The target is the Coenzyme Q-binding protein COQ10 START domain-containing protein from Amnimonas aquatica.

Target sequence: MPRMLLLACLAALPAAWMPAAWSSDWALRKQDSERDIRVYQRDRDDSAYDDLYAVTHMPGSVAQVEAVLADVPAMPEWASRVTHARVLKRQSSEAWIYMQYKLPYPFRARDAVVRLRRSQDDGAVTIRSQSVSGWIAAQPERLRMTNMQTTWKLSPAGGNQVRVELWGSGEPGGLKIAAGKVR

Starting nanobody binder, numbered sequentially like the target: QVQLVESGGGSVQPGESLRLSCQASGRISKLNMIAWYRQAPGKQRELVARIINTTSTYYGDSAWGRFTISRDNTRNTVYLQMTSLNVEDTAVYYCNGIRFSPFLPDLIYEYWGRGTQVTVSS

Predicted complex (target, then binder):
């Protein structure tokens, strides 16, 4: 199924060489030519976090690809580090979702509550995601992610393909380790 | 793309010290974890030491009490100070860096150096 290949592959790509074709401060950091996936970062001198841009093309319609993203409880099936996801509320073109994810040992697991806002123009769908507070109490086992935003754009790309783009930015704070031994 | 380059390896006698360096082409302050691994002939790669942020350190059993990992963000370098070396420390030593994306849960960048040889023999 395209949904499992698209989202899992974006998350697990190996490092790639950097071409000079992107001269606007974006640098290619990961590439999978077989799946047509490219991941770029733009350096930020004032932050520990770079901006993220990722792009891929996949077969199907915008509606089909959006349906995979909108099936929030199924995220663990295609995003290997997502351990739980559920919808807290839907209202008009907005939704609030809760997500939990694991990181490799020794990092603490994470969670987030995000507000999604959907818009559509000329057959393209844009989903803006922003972390929010006040919905679910933080848990001691997980680090609550804050101050993040992402934008997904799904647009027709000709030839029965969809261009899937993702931008990410923010200041989510530092990483912390799980409780463990210190020698 | 971040590249990690190790240096400081060489041949020494038992009981002597070496300091390994790992220099990054990008800013090491943006790596979430930096580690030294080693692989001796015929053995699996093992964790020697790691540092998270600037102060959270961990040492493998073979390194505890003898080795110190540190990082200098202004020189863009991570060090492994090794003291009281013995023959069992003979290995290729690798620098490893990990960076997580907060925006895509499964996106992890992992970087490895080419390694530097440490040989301890009398």

All structures here are computed rather than measured, as is every judgment that an edit strengthens, weakens or preserves binding.

## Mutant 1: F100V and L104G

Together, the CDR3 edits F100V and L104G are predicted to be very harmful. In the starting binder, F100 rests against target L103, P104, F107 and L175, while binder L104 meets target L52 and L166. The mutant has no reliable modelled placement. Valine is smaller than phenylalanine and glycine has no side chain, so lost hydrophobic contact is a plausible cause. The starting sequence remains the working design.

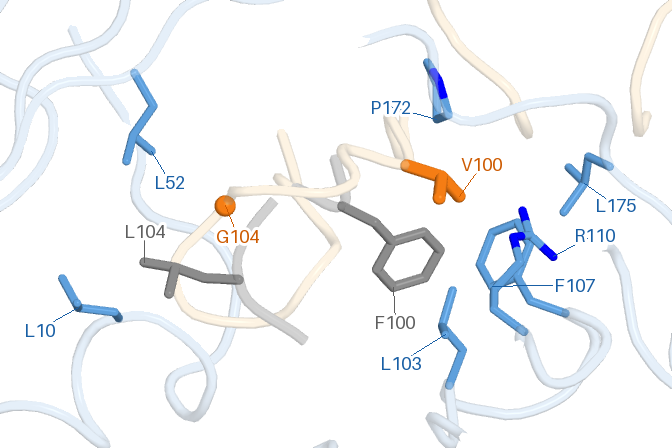
F100V and L104G, with old side chains in gray, new ones in orange and target residues, including L52, L103 and F107, in blue. Dashes in these pictures mark polar contacts in a single prediction; the text goes by what most predictions agree on, which may be fewer bonds.

## Mutant 2: F103L, D106Y and L107W

Combining F103L, D106Y and L107W in CDR3 is predicted to be harmful. The ring of binder F103 lies across target strand residues L52, M148, T150, G168 and S169. Binder D106 hydrogen-bonds to target S80 and the R81 backbone, and binder L107 touches target K30. Leucine may fit the strands less well, or the new aromatic rings may crowd their neighbours, but no dependable complex emerges to decide this.

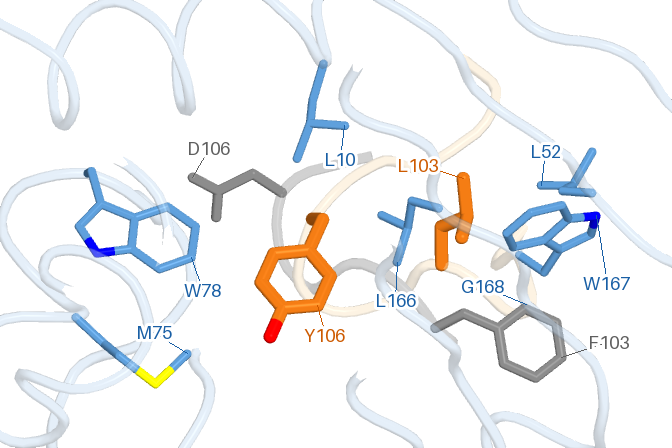
D106Y and F103L, with target L52, W78, L166 and G168.

## Mutant 3: N32Q and P102I

N32Q in CDR1 and P102I in CDR3 are predicted to be harmless, with no clear benefit. Binder residue 32 keeps its contact with target L175, while residue 102 retains target P172 and exchanges Y49 and M148 for L103. The binder shifts, and the salt bridge to target D43 passes from its K30 to its R99. These exchanges appear to cancel, and neither edit is kept.

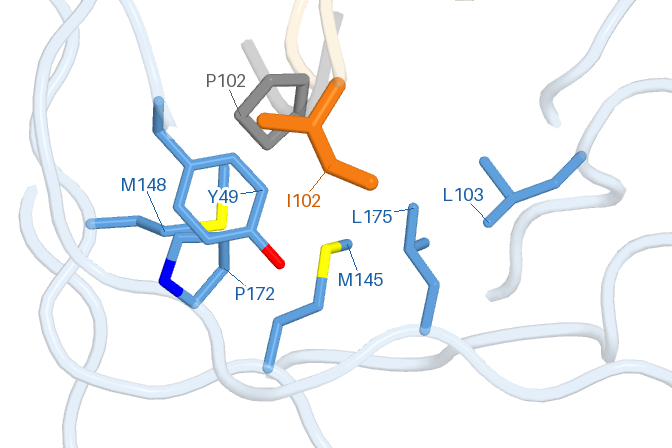
P102I among target Y49, L103, M148 and P172.

## Mutant 4: F100M, P102D and Y109L

The CDR3 set F100M, P102D and Y109L is predicted to be harmful. Binder P102 adjoins target Y49, M148 and P172, a largely nonpolar setting where aspartate would probably be costly to bury. Leucine cannot reproduce the hydrogen bond from binder Y109 to target Q41, and F100M removes a ring beside target F107. Any of these could matter, since the mutant's placement is uncertain.

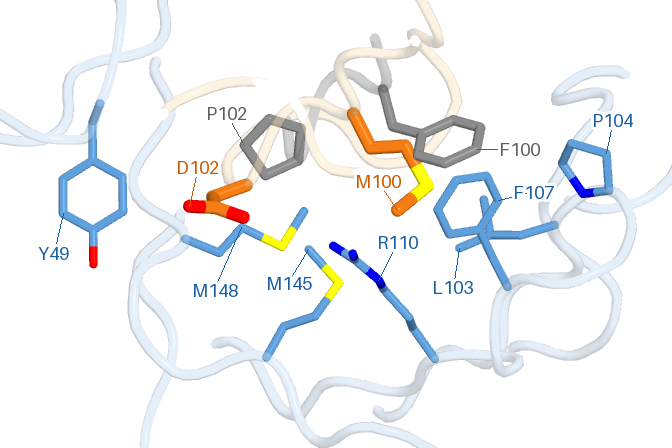
P102D and F100M, with target Y49, F107 and M148.

## Mutant 5: Y58F, F100Y and F103L

Y58F in CDR2, joined by F100Y and F103L, is predicted to be harmful. Binder Y58 only grazes target R183, so suspicion falls on the hydroxyl added in the nonpolar surroundings of binder F100 and on the ring removed from the target strands. There is no trustworthy new structure to separate these effects.

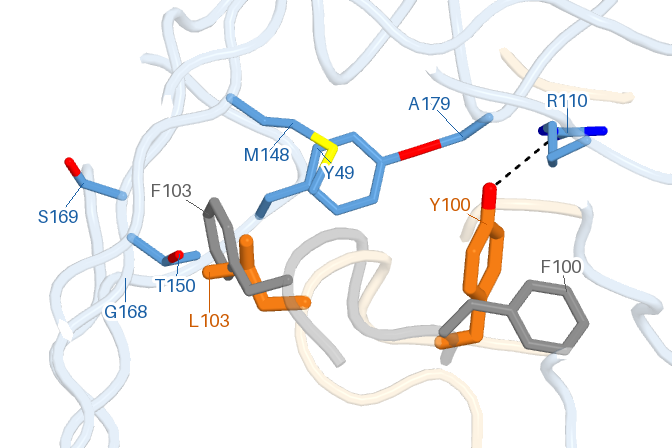
F103L and F100Y, with target Y49, M148, T150 and G168.

## Mutant 6: N32Q, N53D and T54L

N32Q with the CDR2 edits N53D and T54L is predicted to be helpful. As the binder shifts, its residue 32 leaves target L175 to meet Y49 and F107 and hydrogen-bond to the A48 backbone. Binder N53 only brushes target L175, whereas D53 forms a salt bridge with target R110. Binder T54 has no steady partner, but L54 reaches the nonpolar target residues A48, L175 and I177.

Because N32Q also occurs in the harmless mutant 3, the CDR2 contacts are an attractive explanation, although no edit is tested alone. All three enter the working design.

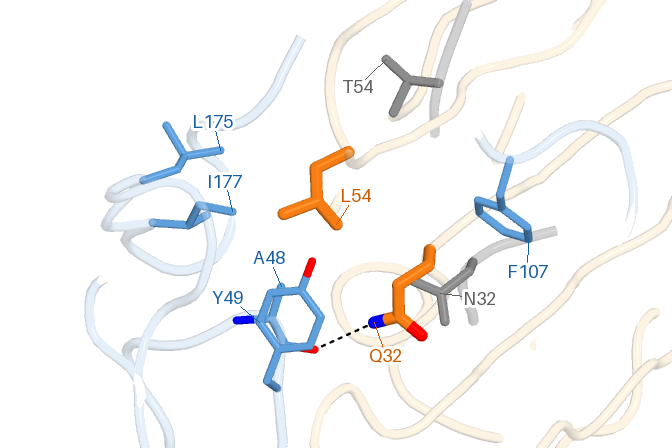
N32Q and T54L beside target A48, Y49, F107, L175 and I177.

## Mutant 7: P102V and L107S

Relative to the updated working design, P102V and L107S are predicted to be harmful. Binder residue 102 keeps target P172, loses Y49 and gains a hydrogen bond from its own backbone to target R81. Binder S107 scarcely reaches target K30, against which leucine rests. The binder also shifts, and the new hydrogen bond may not repay the lost packing.

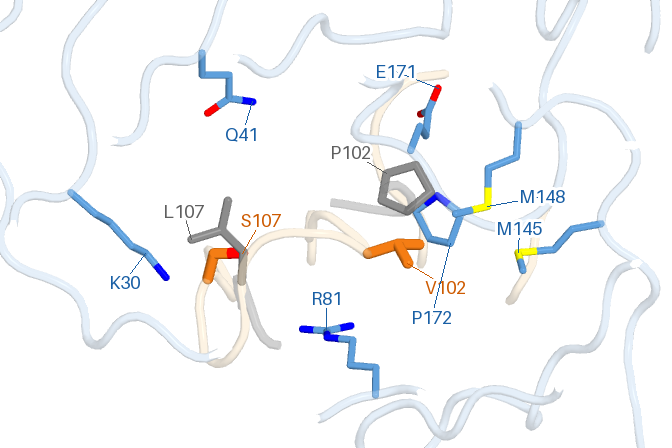
P102V and L107S, with target K30, R81 and P172.

## Mutant 8: D106F and I108F

Introducing phenylalanines through D106F and I108F is predicted to be harmful. Binder F106 meets target R81, Y101, L103, R110 and M145, while binder residue 108 extends its reach from target P104 to R81, L103 and F107 as well. However, the aspartate's hydrogen bond to target S80 and salt bridge with R81 disappear. Broader packing may be a poor exchange for well-matched polar interactions.

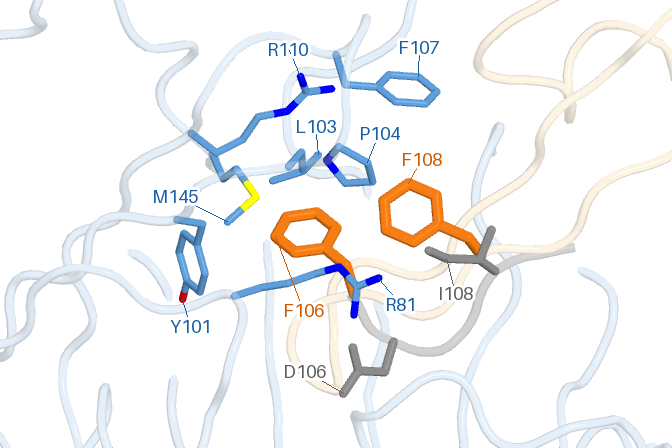
D106F and I108F near target R81, Y101, P104 and F107, with the old binder laid onto the new pose.

## Mutant 9: Q32F and T55Y

Q32F paired with T55Y is predicted to be very harmful. Binder Q32 sits against target Y49 and F107 and hydrogen-bonds to the A48 backbone, which a phenylalanine side chain cannot do. Binder T55 only skims target L175 and R183. The lost bond or the added bulk could be responsible, but the mutant cannot be placed with confidence.

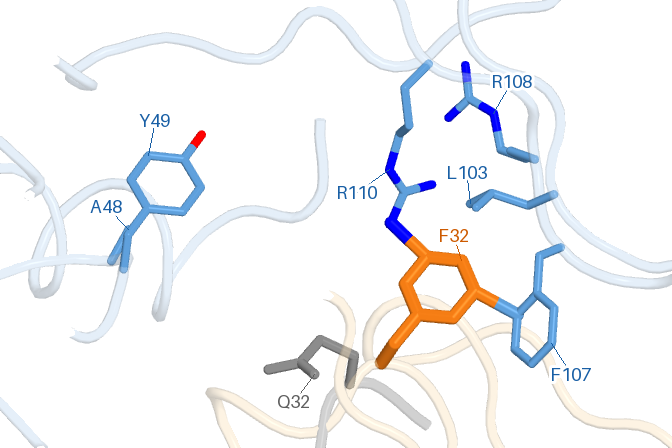
Q32F, with target A48, Y49 and F107.

## Mutant 10: M33A and F100I

Trimming side chains with M33A in CDR1 and F100I in CDR3 is predicted to be helpful. Both positions still touch target F107, while the first gives up target P106 and the second target L103. The contacts alone do not explain the gain, though smaller residues may settle more easily around this target loop. Both edits join the working design.

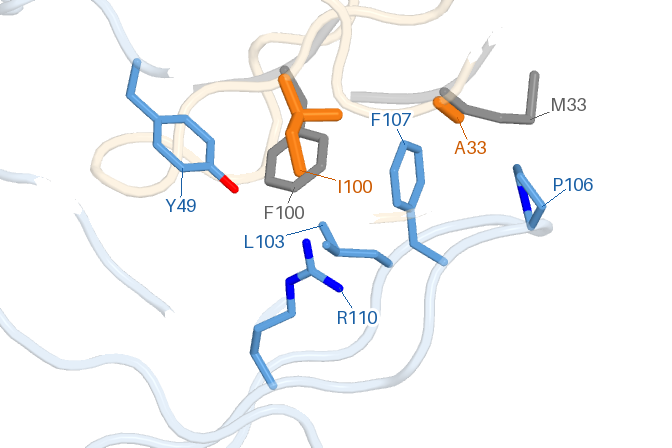
F100I and M33A around target L103, P106 and F107.

## Mutant 11: Y59E and F103A

The pair Y59E and F103A is predicted to be severely harmful. Of the target strand surface covered by binder F103, alanine retains only G168. Binder residue 59 goes from no steady contact to a faint one with target Y105. The binder moves, and its R27 loses salt bridges with target D43 and D45. This suggests that the ring helps hold the wider interface in position, though Y59E may contribute.

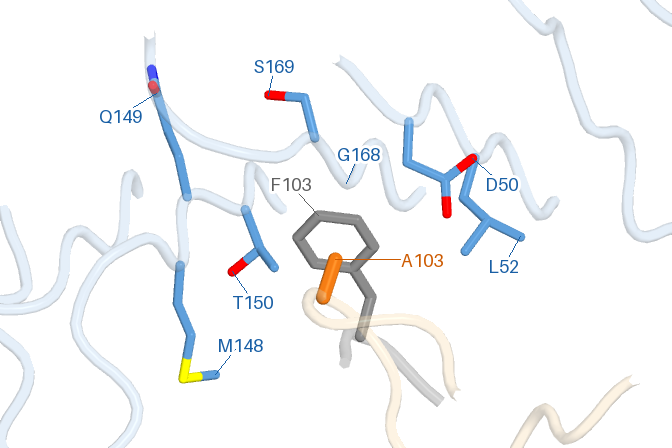
F103A facing target L52, M148, T150, G168 and S169.

## Mutant 12: R27E and T55S

R27E in CDR1, made with T55S, is predicted to be very harmful. Binder R27 forms salt bridges with target D43 and D45 and hydrogen-bonds to the R44 backbone, whereas binder T55 has no stable contact. The new arrangement is unresolved, but repulsion between glutamate and this acidic loop is the likeliest explanation.

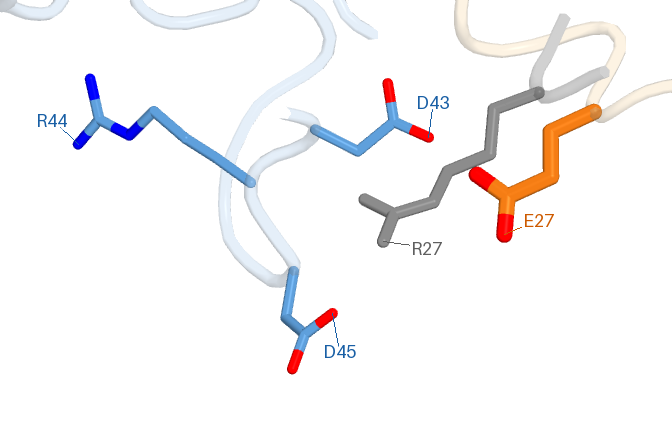
R27E, with target D43, R44 and D45.

## Mutant 13: L54Y and L107P

Replacing leucines through L54Y and L107P is predicted to be strongly harmful. Binder Y54 keeps target L175 but loses A48, and binder residue 107 leaves target K30 and V39 for R81 and L103. In the shifted complex, binder P102 and L104 lose target M148 and L166, respectively. Proline's constrained backbone may reshape CDR3, and tyrosine may fit less well than leucine.

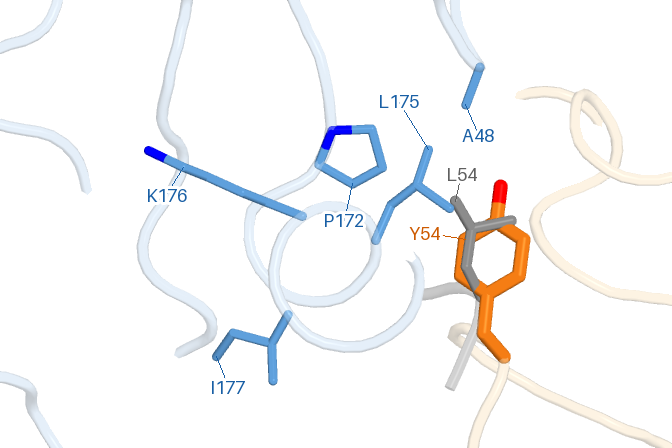
L54Y near target A48, L175 and I177.

## Mutant 14: K30E and F103N

Taken together, K30E and F103N are predicted to be very harmful. Binder K30 pairs with target D43 and D50 and hydrogen-bonds to the backbone of R44 and S47. Glutamate would probably be repelled there, while asparagine is a small, polar substitute for the ring on the target strands. No credible complex is obtained, and either edit could be to blame.

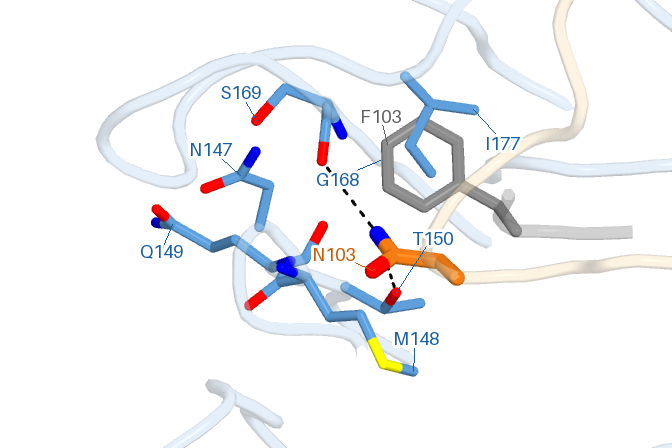
F103N, with target M148, T150, G168 and S169.

## Mutant 15: S101N and P102I

The adjacent CDR3 edits S101N and P102I are predicted to be very helpful. Binder S101 hardly reaches target Q41 and L52, but the longer asparagine hydrogen-bonds to target Q41 and the D51 backbone and rests on L52. Binder I102 retains target M148 and trades Y49 and P172 for R110 and M145. Binder R99 also gains a salt bridge with target D43, although binder D106 loses its hydrogen bond to target S80.

P102I is also part of the harmless mutant 3, so the gain may depend on the asparagine or on the edits kept since then. Both edits are carried forward.

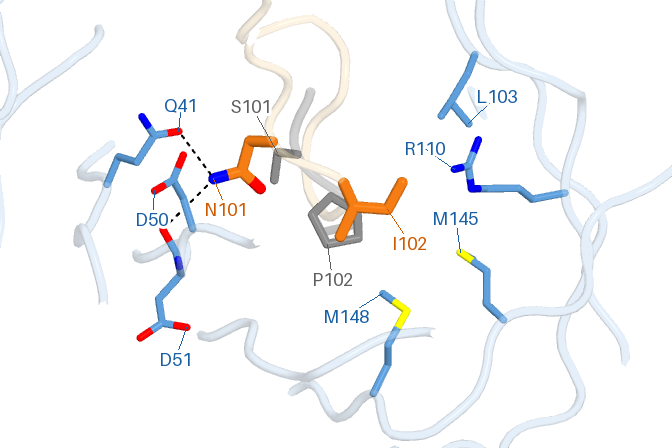
P102I and S101N among target Q41, D51, R110, M145 and M148.

## What the target wants from a binder

The best design overall carries N32Q, M33A, N53D, T54L, F100I, S101N and P102I, and is predicted to bind far better than the starting nanobody.

Final sequence: QVQLVESGGGSVQPGESLRLSCQASGRISKLQAIAWYRQAPGKQRELVARIIDLTSTYYGDSAWGRFTISRDNTRNTVYLQMTSLNVEDTAVYYCNGIRINIFLPDLIYEYWGRGTQVTVSS

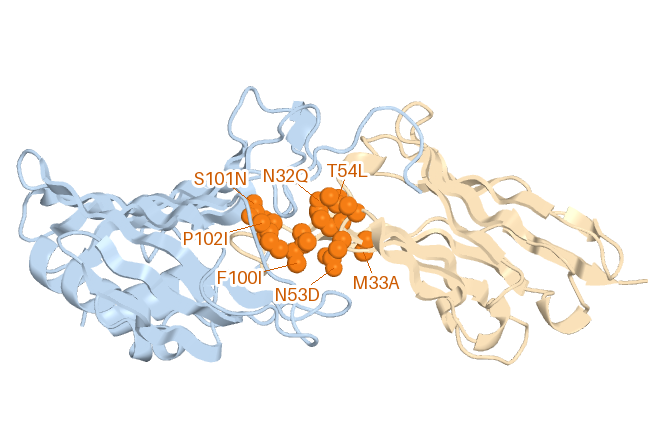
The final complex, with the target in pale blue, the binder in pale orange and side chains that differ from the start as orange spheres.

The predictions favor positive side chains at binder positions 27, 30 and 99, facing the acidic target loop of D43, D45 and D50. They favor aspartates at binder positions 53 and 106, opposite target R110 and R81, respectively. Amide side chains suit binder positions 32 and 101, where they can hydrogen-bond to the target backbone.

For nonpolar contact, the predictions favor phenylalanine at binder position 103 against the target strands, isoleucine at 102 beside target M145 and M148, and leucines at binder positions 54, 104 and 107. Around target F107, the compact binder pair A33 and I100 is preferred.

Since every mutant combines edits, these preferences are inferences. With that limit, the predictions argue against reversing the CDR1 charges, shrinking binder F103, replacing binder L107, or giving up the polar contacts of binder Q32 and D106 for aromatic bulk.